The target is a coiled coil domain-containing protein from Marinobacter.

Target sequence: MSLKESLQHKLETQTDHWSKQVESLRAQAEEKMAKAKDEQSEAEVQREFSEKIQAVEAQIDTAKDKLNEVKDSSADQLDSLKQRIDDWLPGKN

Starting nanobody, numbered sequentially along its chain: QVQLVESGGGLVQVGGSLRLSCVVSGSIFRFFSVGWYRQAPGKRREMVADITPDGSTNYAGSVKGRFTISRDNAKKTSYLQMNNVKPEDTGVYYCRLGSALAYWGQGTQVTVSS

Computed backbone of the complex, before any changes:
């Protein structure tokens, strides 16, 4: 697996994880909205989950941008791009 | 299951007006941004307008001042008001719910005639 292919795989794997997180947040939001008793509770659920979903979607969008950057990179650009990707990704555990 | 259904497309004269609707099935509508996109024959699908859950809007430069996006969370519906239409506005208009993990409608045809 080339460095380019390795970086692509790493970004795609992370994107898949975040995509599953959005699906989970959507399910949680639906459950909490079904239990909301009034307009104030509904607004709180909307705010909480729209914020959480937007944050994860922003990370997915950034990963897709980086994936395109990897695909368009020449060999002499890949080492610096690898460093930026590794620094940006959730790096532990 | 989330489904998006666009309607309101059709034939409109240059300088005329048309209102598109996107009805979303499912309780998740209020949690996501809504976007309207269009695709002319032989071109890529392009953003036209979007609106966040809290009502903030954004427009492509080519439609700013002529189109207005809105949403009604109680009706789970987004509207695209198209005023002063031009021939370049011709295309299939798609509603999108969400961003990175978007749900898309089937599209509605808008044809601007002289």
């Amino acid at each position: 697996m080339s460095l380019k292919e390795s970086l692509q795989h790493k970004l795609e794997t992370q994107t898949d994880h975040w995509s599953k997180q959005v699906e989970s947040l959507r399910a949680q939001a639906e459950e909490k909205m079904a239990k909301a008793k009034d307009e104030q509770s509904e607004a709180e659920v909307q705010r909480e989950f729209s914020e959480k979903i937007q944050a994860v979607e922003a990370q997915i969008d950034t990963a897709k941008d980086k994936l395109n950057e990897v695909k368009d990179s020449s060999a002499d650009q890949l080492d610096s791009l690898k460093q930026r990707i590794d620094d940006w990704l959730p790096g532990k555990n | 299951q989330v489904q998006l259904v666009e309607s309101g497309g059709g034939l409109v004269q240059v300088g005329g007006s048309l209102r598109l609707s996107c009805v979303v099935s499912g309780s998740i509508f209020r949690f996501f941004s809504v976007g309207w996109y269009r695709q002319a024959p032989g071109k890529r699908r392009e953003m036209v307008a979007d609106i966040t859950p809290d009502g903030s809007t954004n427009y492509a430069g080519s439609v700013k001042g002529r189109f207005t996006i809105s949403r009604d969370n109680a009706k789970k519906t987004s509207y695209l008001q198209m005023n002063n239409v031009k021939p370049e506005d011709t295309g299939v208009y798609y509603c999108r719910l969400g961003s990175a993990l978007a749900y898309w409608g089937q599209g509605t045809q808008v044809t601007v005639s002289s």

All structures and binding effects here are computed predictions, not measurements.

Q: What do Pro53Leu in the nanobody's CDR2 and Ala100Tyr in its CDR3 do?

A: They are expected to hurt, so the starting design remains the parent. Pro53 rests on target Ser50, while Ala100 lies against target Glu57 and Ile60 and makes a backbone hydrogen bond to Lys64. The larger side chains may not fit, but the variant cannot be placed reliably.

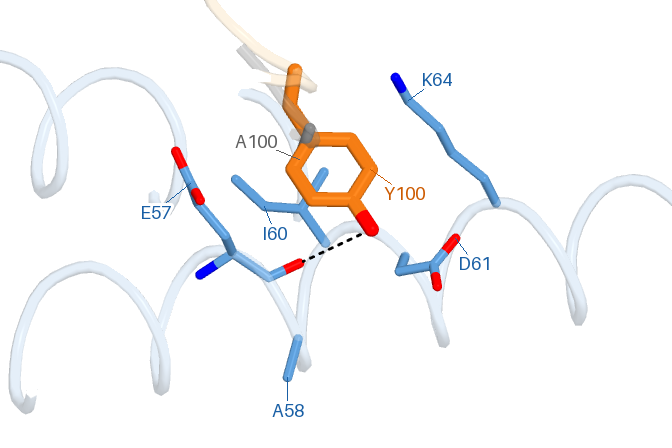
Ala100Tyr near target Glu57, Ile60 and Lys64, with the old side chain gray, the new one orange and target residues blue. Dashes in these pictures mark polar contacts in a single prediction; the text counts only contacts that most of the models share.

Q: How do Ser99Val and Tyr103Asp, both in CDR3, fare?

A: The design ranks better and becomes the parent. Val99 gives up serine's side-chain hydrogen bond to target Glu57 but keeps the backbone one, adds another to Lys64, and nestles against Glu57, Ile60 and Asp61. Asp103 loses tyrosine's contacts with target Arg26, and Ala100 leaves its former partners. Valine's nonpolar packing plausibly outweighs these losses, though neither substitution is tested alone.

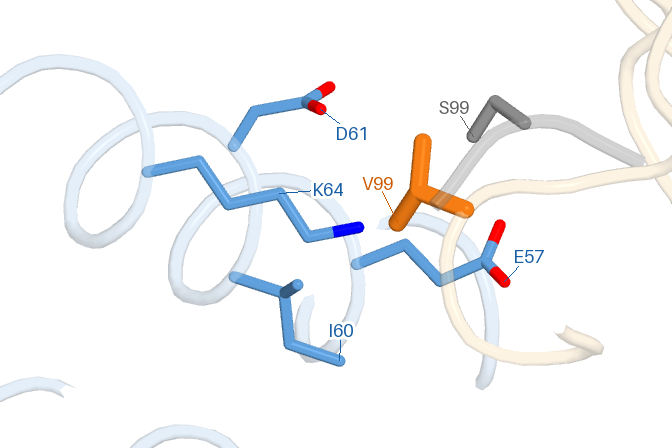
Ser99Val beside target Glu57, Ile60, Asp61 and Lys64.

Q: What follows from Arg30Val in CDR1 with Pro53Thr?

A: Predicted binding is much stronger, and both are kept. Val30 still touches target Gln46, without arginine's hydrogen bond to it or contact with Met33. Thr53 stays on target Ser50 and adds a hydrogen bond to Gln54. Compact, branched side chains may suit this helical surface.

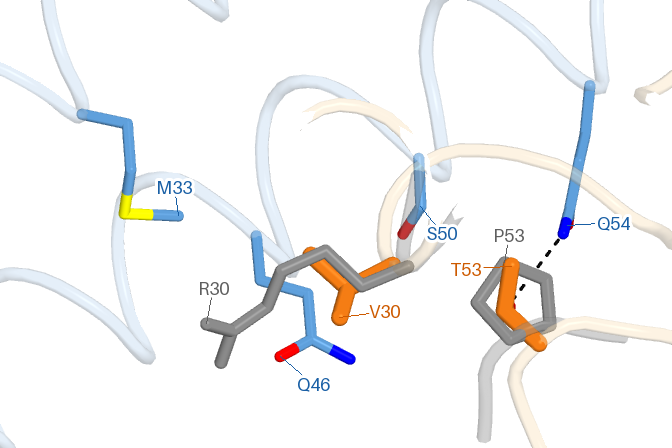
Arg30Val and Pro53Thr with target Met33, Gln46, Ser50 and Gln54.

Q: What about Ile28Thr in CDR1 and Ala102Lys in CDR3?

A: The pair is expected to help and is carried forward. Ile28 lay against target Arg26 and Glu30; threonine keeps the first contact and hydrogen-bonds to Glu30, so a hydroxyl seems suited to this charged patch. Lys102, like alanine, only grazes target Glu23. Elsewhere, Leu101 gains contact with target Arg26, and Thr53 loses its bond to target Gln54.

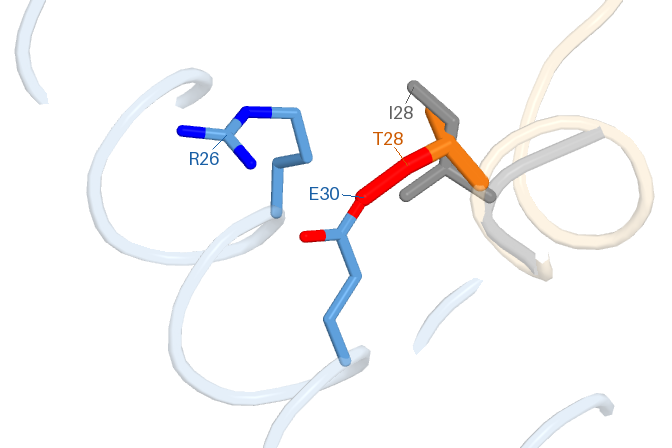
Ile28Thr next to target Arg26 and Glu30.

Q: How does Phe32His in CDR1, with Thr53Ile, compare with this parent?

A: It ranks far worse. Phe32 spans target Val22, Arg26, Ile53 and Glu57, whereas the more polar histidine holds only Arg26. The binder's new Ile53 reaches target Ser50, Ile53 and Gln54, but the nanobody shifts and Val99 loses its backbone bond to target Glu57. The new contacts apparently cannot replace phenylalanine's broad coverage.

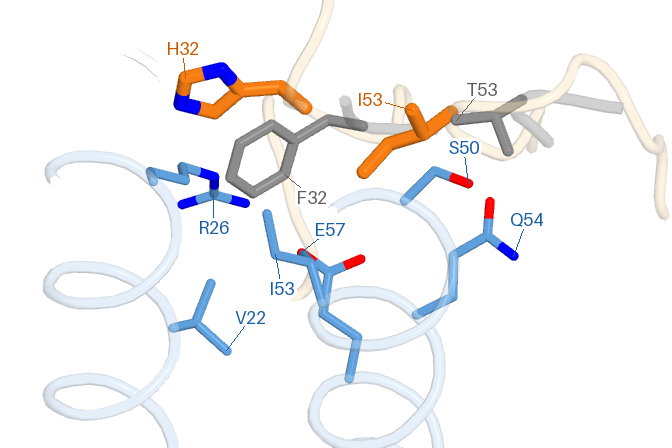
Phe32His and Thr53Ile among target Val22, Arg26, Ser50, Ile53, Gln54 and Glu57.

Q: What happens with Phe31Lys in CDR1 and Val99His?

A: By the model, this design is much less likely to bind. Phe31 occupies a largely hydrophobic patch of target Ala29, Met33, Val45, Gln46 and Phe49, probably a poor home for a charge. Histidine may also disrupt valine's fit on target Ile60. No dependable pose emerges to show either effect.

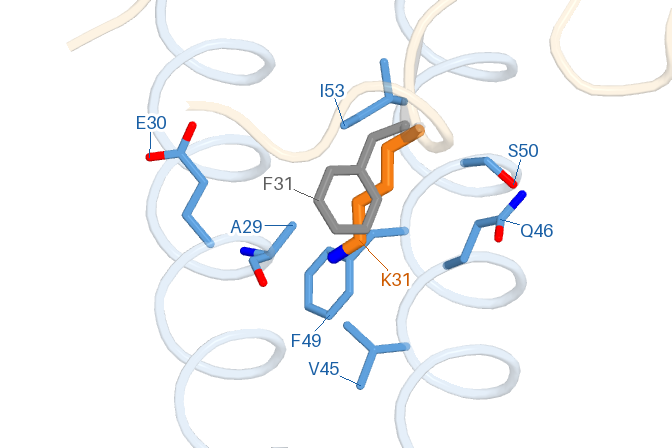
Phe31Lys, overlaid on the parent's pose, near target Ala29, Val45, Gln46 and Phe49.

Q: Do Val30Ser and the CDR3 substitution Gly98Lys help or hurt?

A: They are expected to hurt greatly. Ser30 trades packing on target Gln46 for hydrogen bonds, and Lys98 forms a salt bridge with target Asp61, where glycine made little contact. However, the binder moves, separating Phe32 from target Glu57 and Thr53 from target Ser50. Added polar bonds may not repay a disturbed fit.

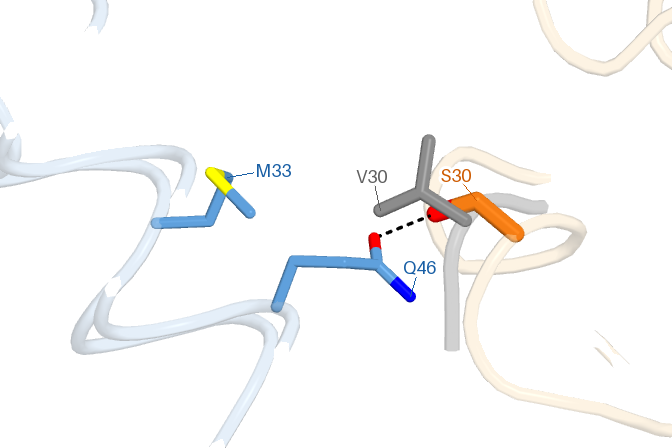
Val30Ser with target Met33 and Gln46.

Q: Where does a design with Phe31Asn and Ser33Arg, both in CDR1, rank?

A: Far worse than the parent. Its placement is uncertain, so the explanation rests on chemistry. Small, polar asparagine probably cannot cover the target's hydrophobic patch, and arginine adds bulk where serine only brushed target Glu57.

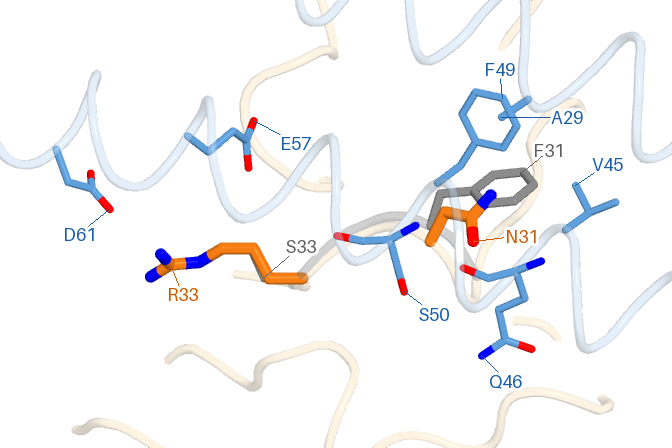
Phe31Asn and Ser33Arg, overlaid on the parent's pose, with target Val45, Phe49, Glu57 and Asp61.

Q: And Phe31Leu with Ser33Gly, at the same positions?

A: Predicted binding is weaker. Leu31 retains target Ala29 and Met33 and picks up Arg26, but no longer reaches Val45, Gln46 or Phe49. Gly33 has no stable partner. Leucine's hydrophobicity may explain why the setback is milder than in the designs with lysine or asparagine here.

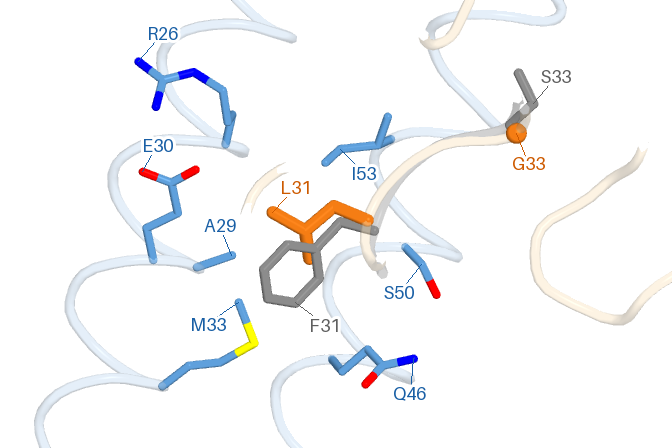
Phe31Leu and Ser33Gly near target Arg26, Ala29, Met33 and Gln46.

Q: What is the effect of Phe32Ile and Lys102Tyr?

A: The model finds binding much less likely. It settles on no clear arrangement. Lys102 hardly met target Glu23, which casts suspicion on the loss of Phe32's flat ring, although tyrosine's bulk could also interfere.

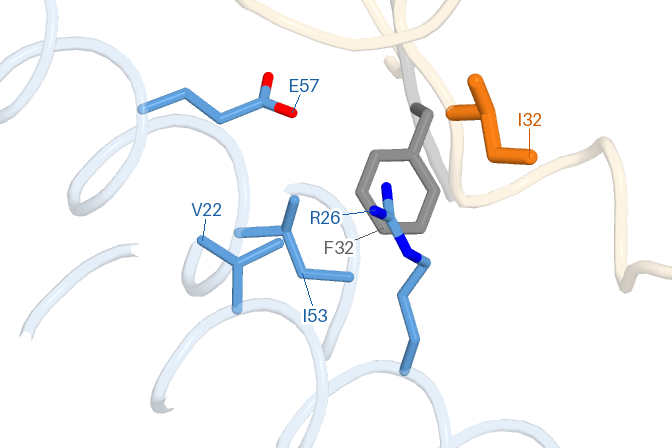
Phe32Ile amid target Val22, Arg26, Ile53 and Glu57.

Q: How do Phe32Tyr and Val99Ile perform?

A: The design ranks far worse. One substitution adds only a hydroxyl and the other only a carbon, yet no trustworthy pose results. Both parent residues touch several target side chains, including Glu57, so there may be little spare room.

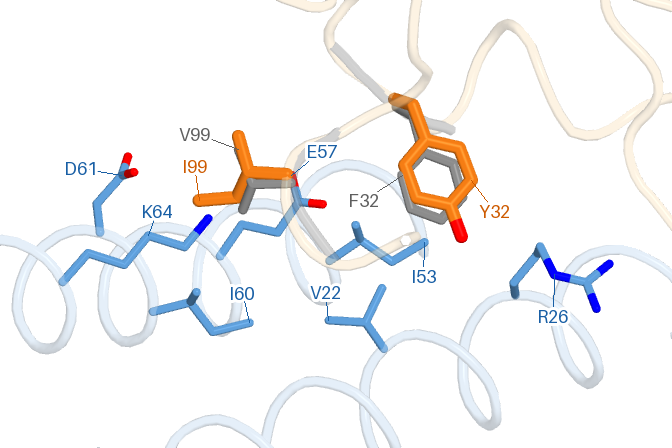
Phe32Tyr and Val99Ile with target Val22, Arg26, Ile53, Glu57, Ile60 and Asp61.

Q: What comes of Thr28Met together with Leu101Tyr in CDR3?

A: Predicted binding is much weaker. Met28 lies against target Arg26 and Glu30 without threonine's hydrogen bond, while Tyr101 keeps leucine's contact with target Arg26 but loses Glu23. Either loss could contribute.

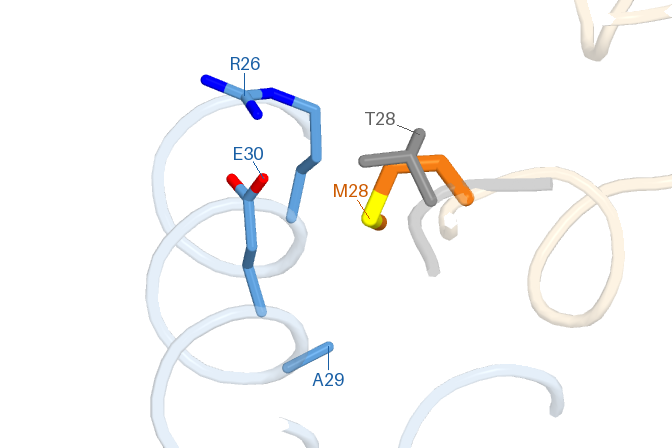
Thr28Met beside target Arg26, Ala29 and Glu30.

Q: What if Thr28Asp accompanies Phe31Leu?

A: This pair is expected to hurt. Asp28 makes a salt bridge with target Arg26, but replaces the hydrogen bond to Glu30 with likely repulsion. Leu31 again misses target Val45, Gln46 and Phe49. Both leucine designs fall behind to a similar degree, leaving aspartate's own effect unclear.

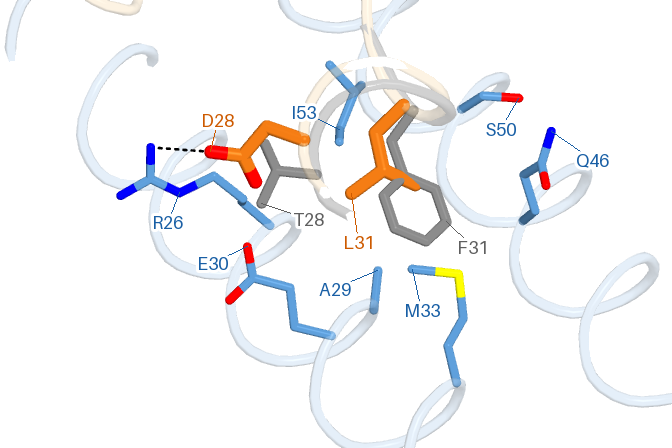
Thr28Asp and Phe31Leu near target Arg26, Ala29, Glu30 and Met33.

Q: How about Thr28Glu with Thr53Ser?

A: The design is far less likely to bind, by the model. Glu28 still touches target Arg26 but brings a negative charge near Glu30 and loses the hydrogen bond there. Ser53, lacking threonine's methyl group, scarcely reaches target Ser50. Repulsion and looser packing may both matter.

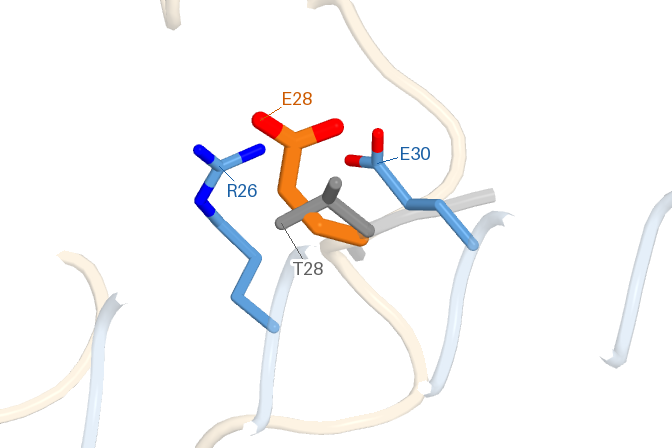
Thr28Glu with target Arg26 and Glu30.

Q: What do Val30Arg, which restores the starting residue, and Thr53Ala do?

A: They are expected to hurt substantially. Arg30 regains target Met33 alongside Gln46, but Ala53 only skims target Ser50, and Thr28 loses its hydrogen bond to target Glu30. As with serine, position 53 may be too small, though arginine could share responsibility.

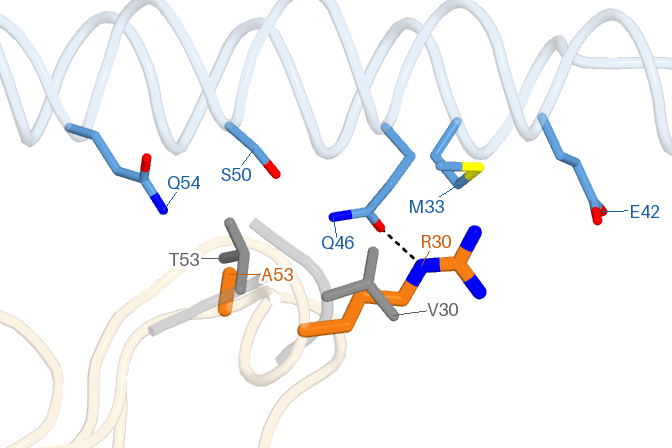
Val30Arg and Thr53Ala among target Met33, Glu42, Gln46, Ser50 and Gln54.

Q: What results from Phe32Val and Val99Ala?

A: Predicted binding is far weaker. The model cannot position this variant with confidence. Both side chains shrink, presumably giving up packing on target Val22 and Ile53 at one site and Ile60 at the other.

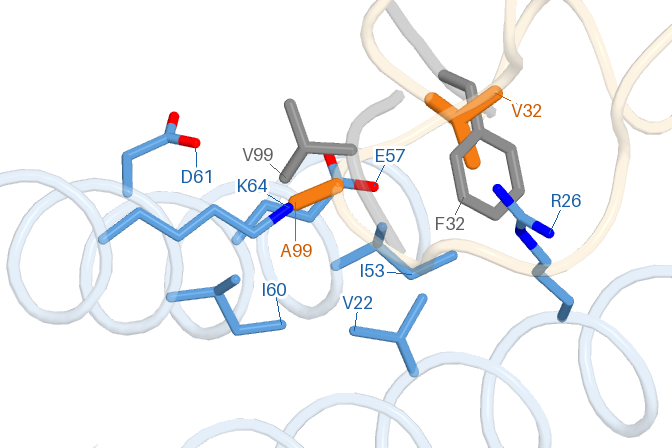
Phe32Val and Val99Ala near target Val22, Arg26, Ile53, Glu57 and Ile60.

The best design carries Ile28Thr, Arg30Val, Pro53Thr, Ser99Val, Ala102Lys and Tyr103Asp. It ranks far better than the start, and its interface is modelled with confidence.

Its sequence: QVQLVESGGGLVQVGGSLRLSCVVSGSTFVFFSVGWYRQAPGKRREMVADITTDGSTNYAGSVKGRFTISRDNAKKTSYLQMNNVKPEDTGVYYCRLGVALKDWGQGTQVTVSS

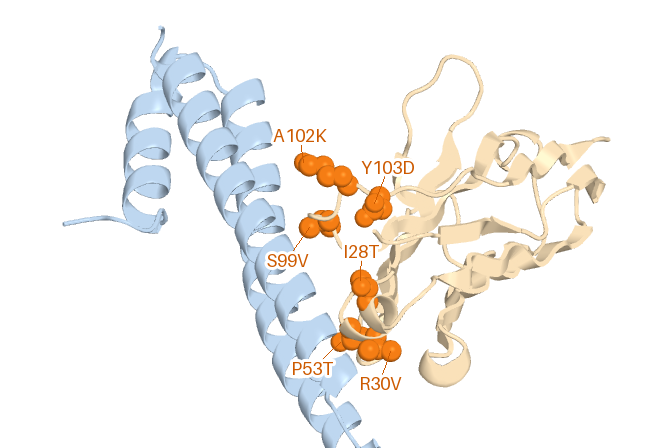
The final complex, with the target pale blue, the binder pale orange and substituted side chains as orange spheres.

Against this target, the predictions favor an interface built on two CDR1 phenylalanines: Phe31 on the patch around target Met33 and Phe49, and Phe32 across target Val22, Arg26, Ile53 and Glu57. In CDR3, they favor compact, nonpolar Val99 on target Ile60 with a backbone bond to Glu57, supported by Ala100 on target Ser19 and Val22 and by Leu101 on target Glu23 and Arg26. Small branched residues complete the fit, with Thr28 hydrogen-bonding to target Glu30, Val30 on target Gln46 and Thr53 on target Ser50.

Because the substitutions come in pairs, these individual preferences are inferences. The predictions argue against replacing either phenylalanine, resizing Val99, shrinking Thr53, putting an acidic residue beside target Glu30, or adding polar bonds at the expense of existing packing.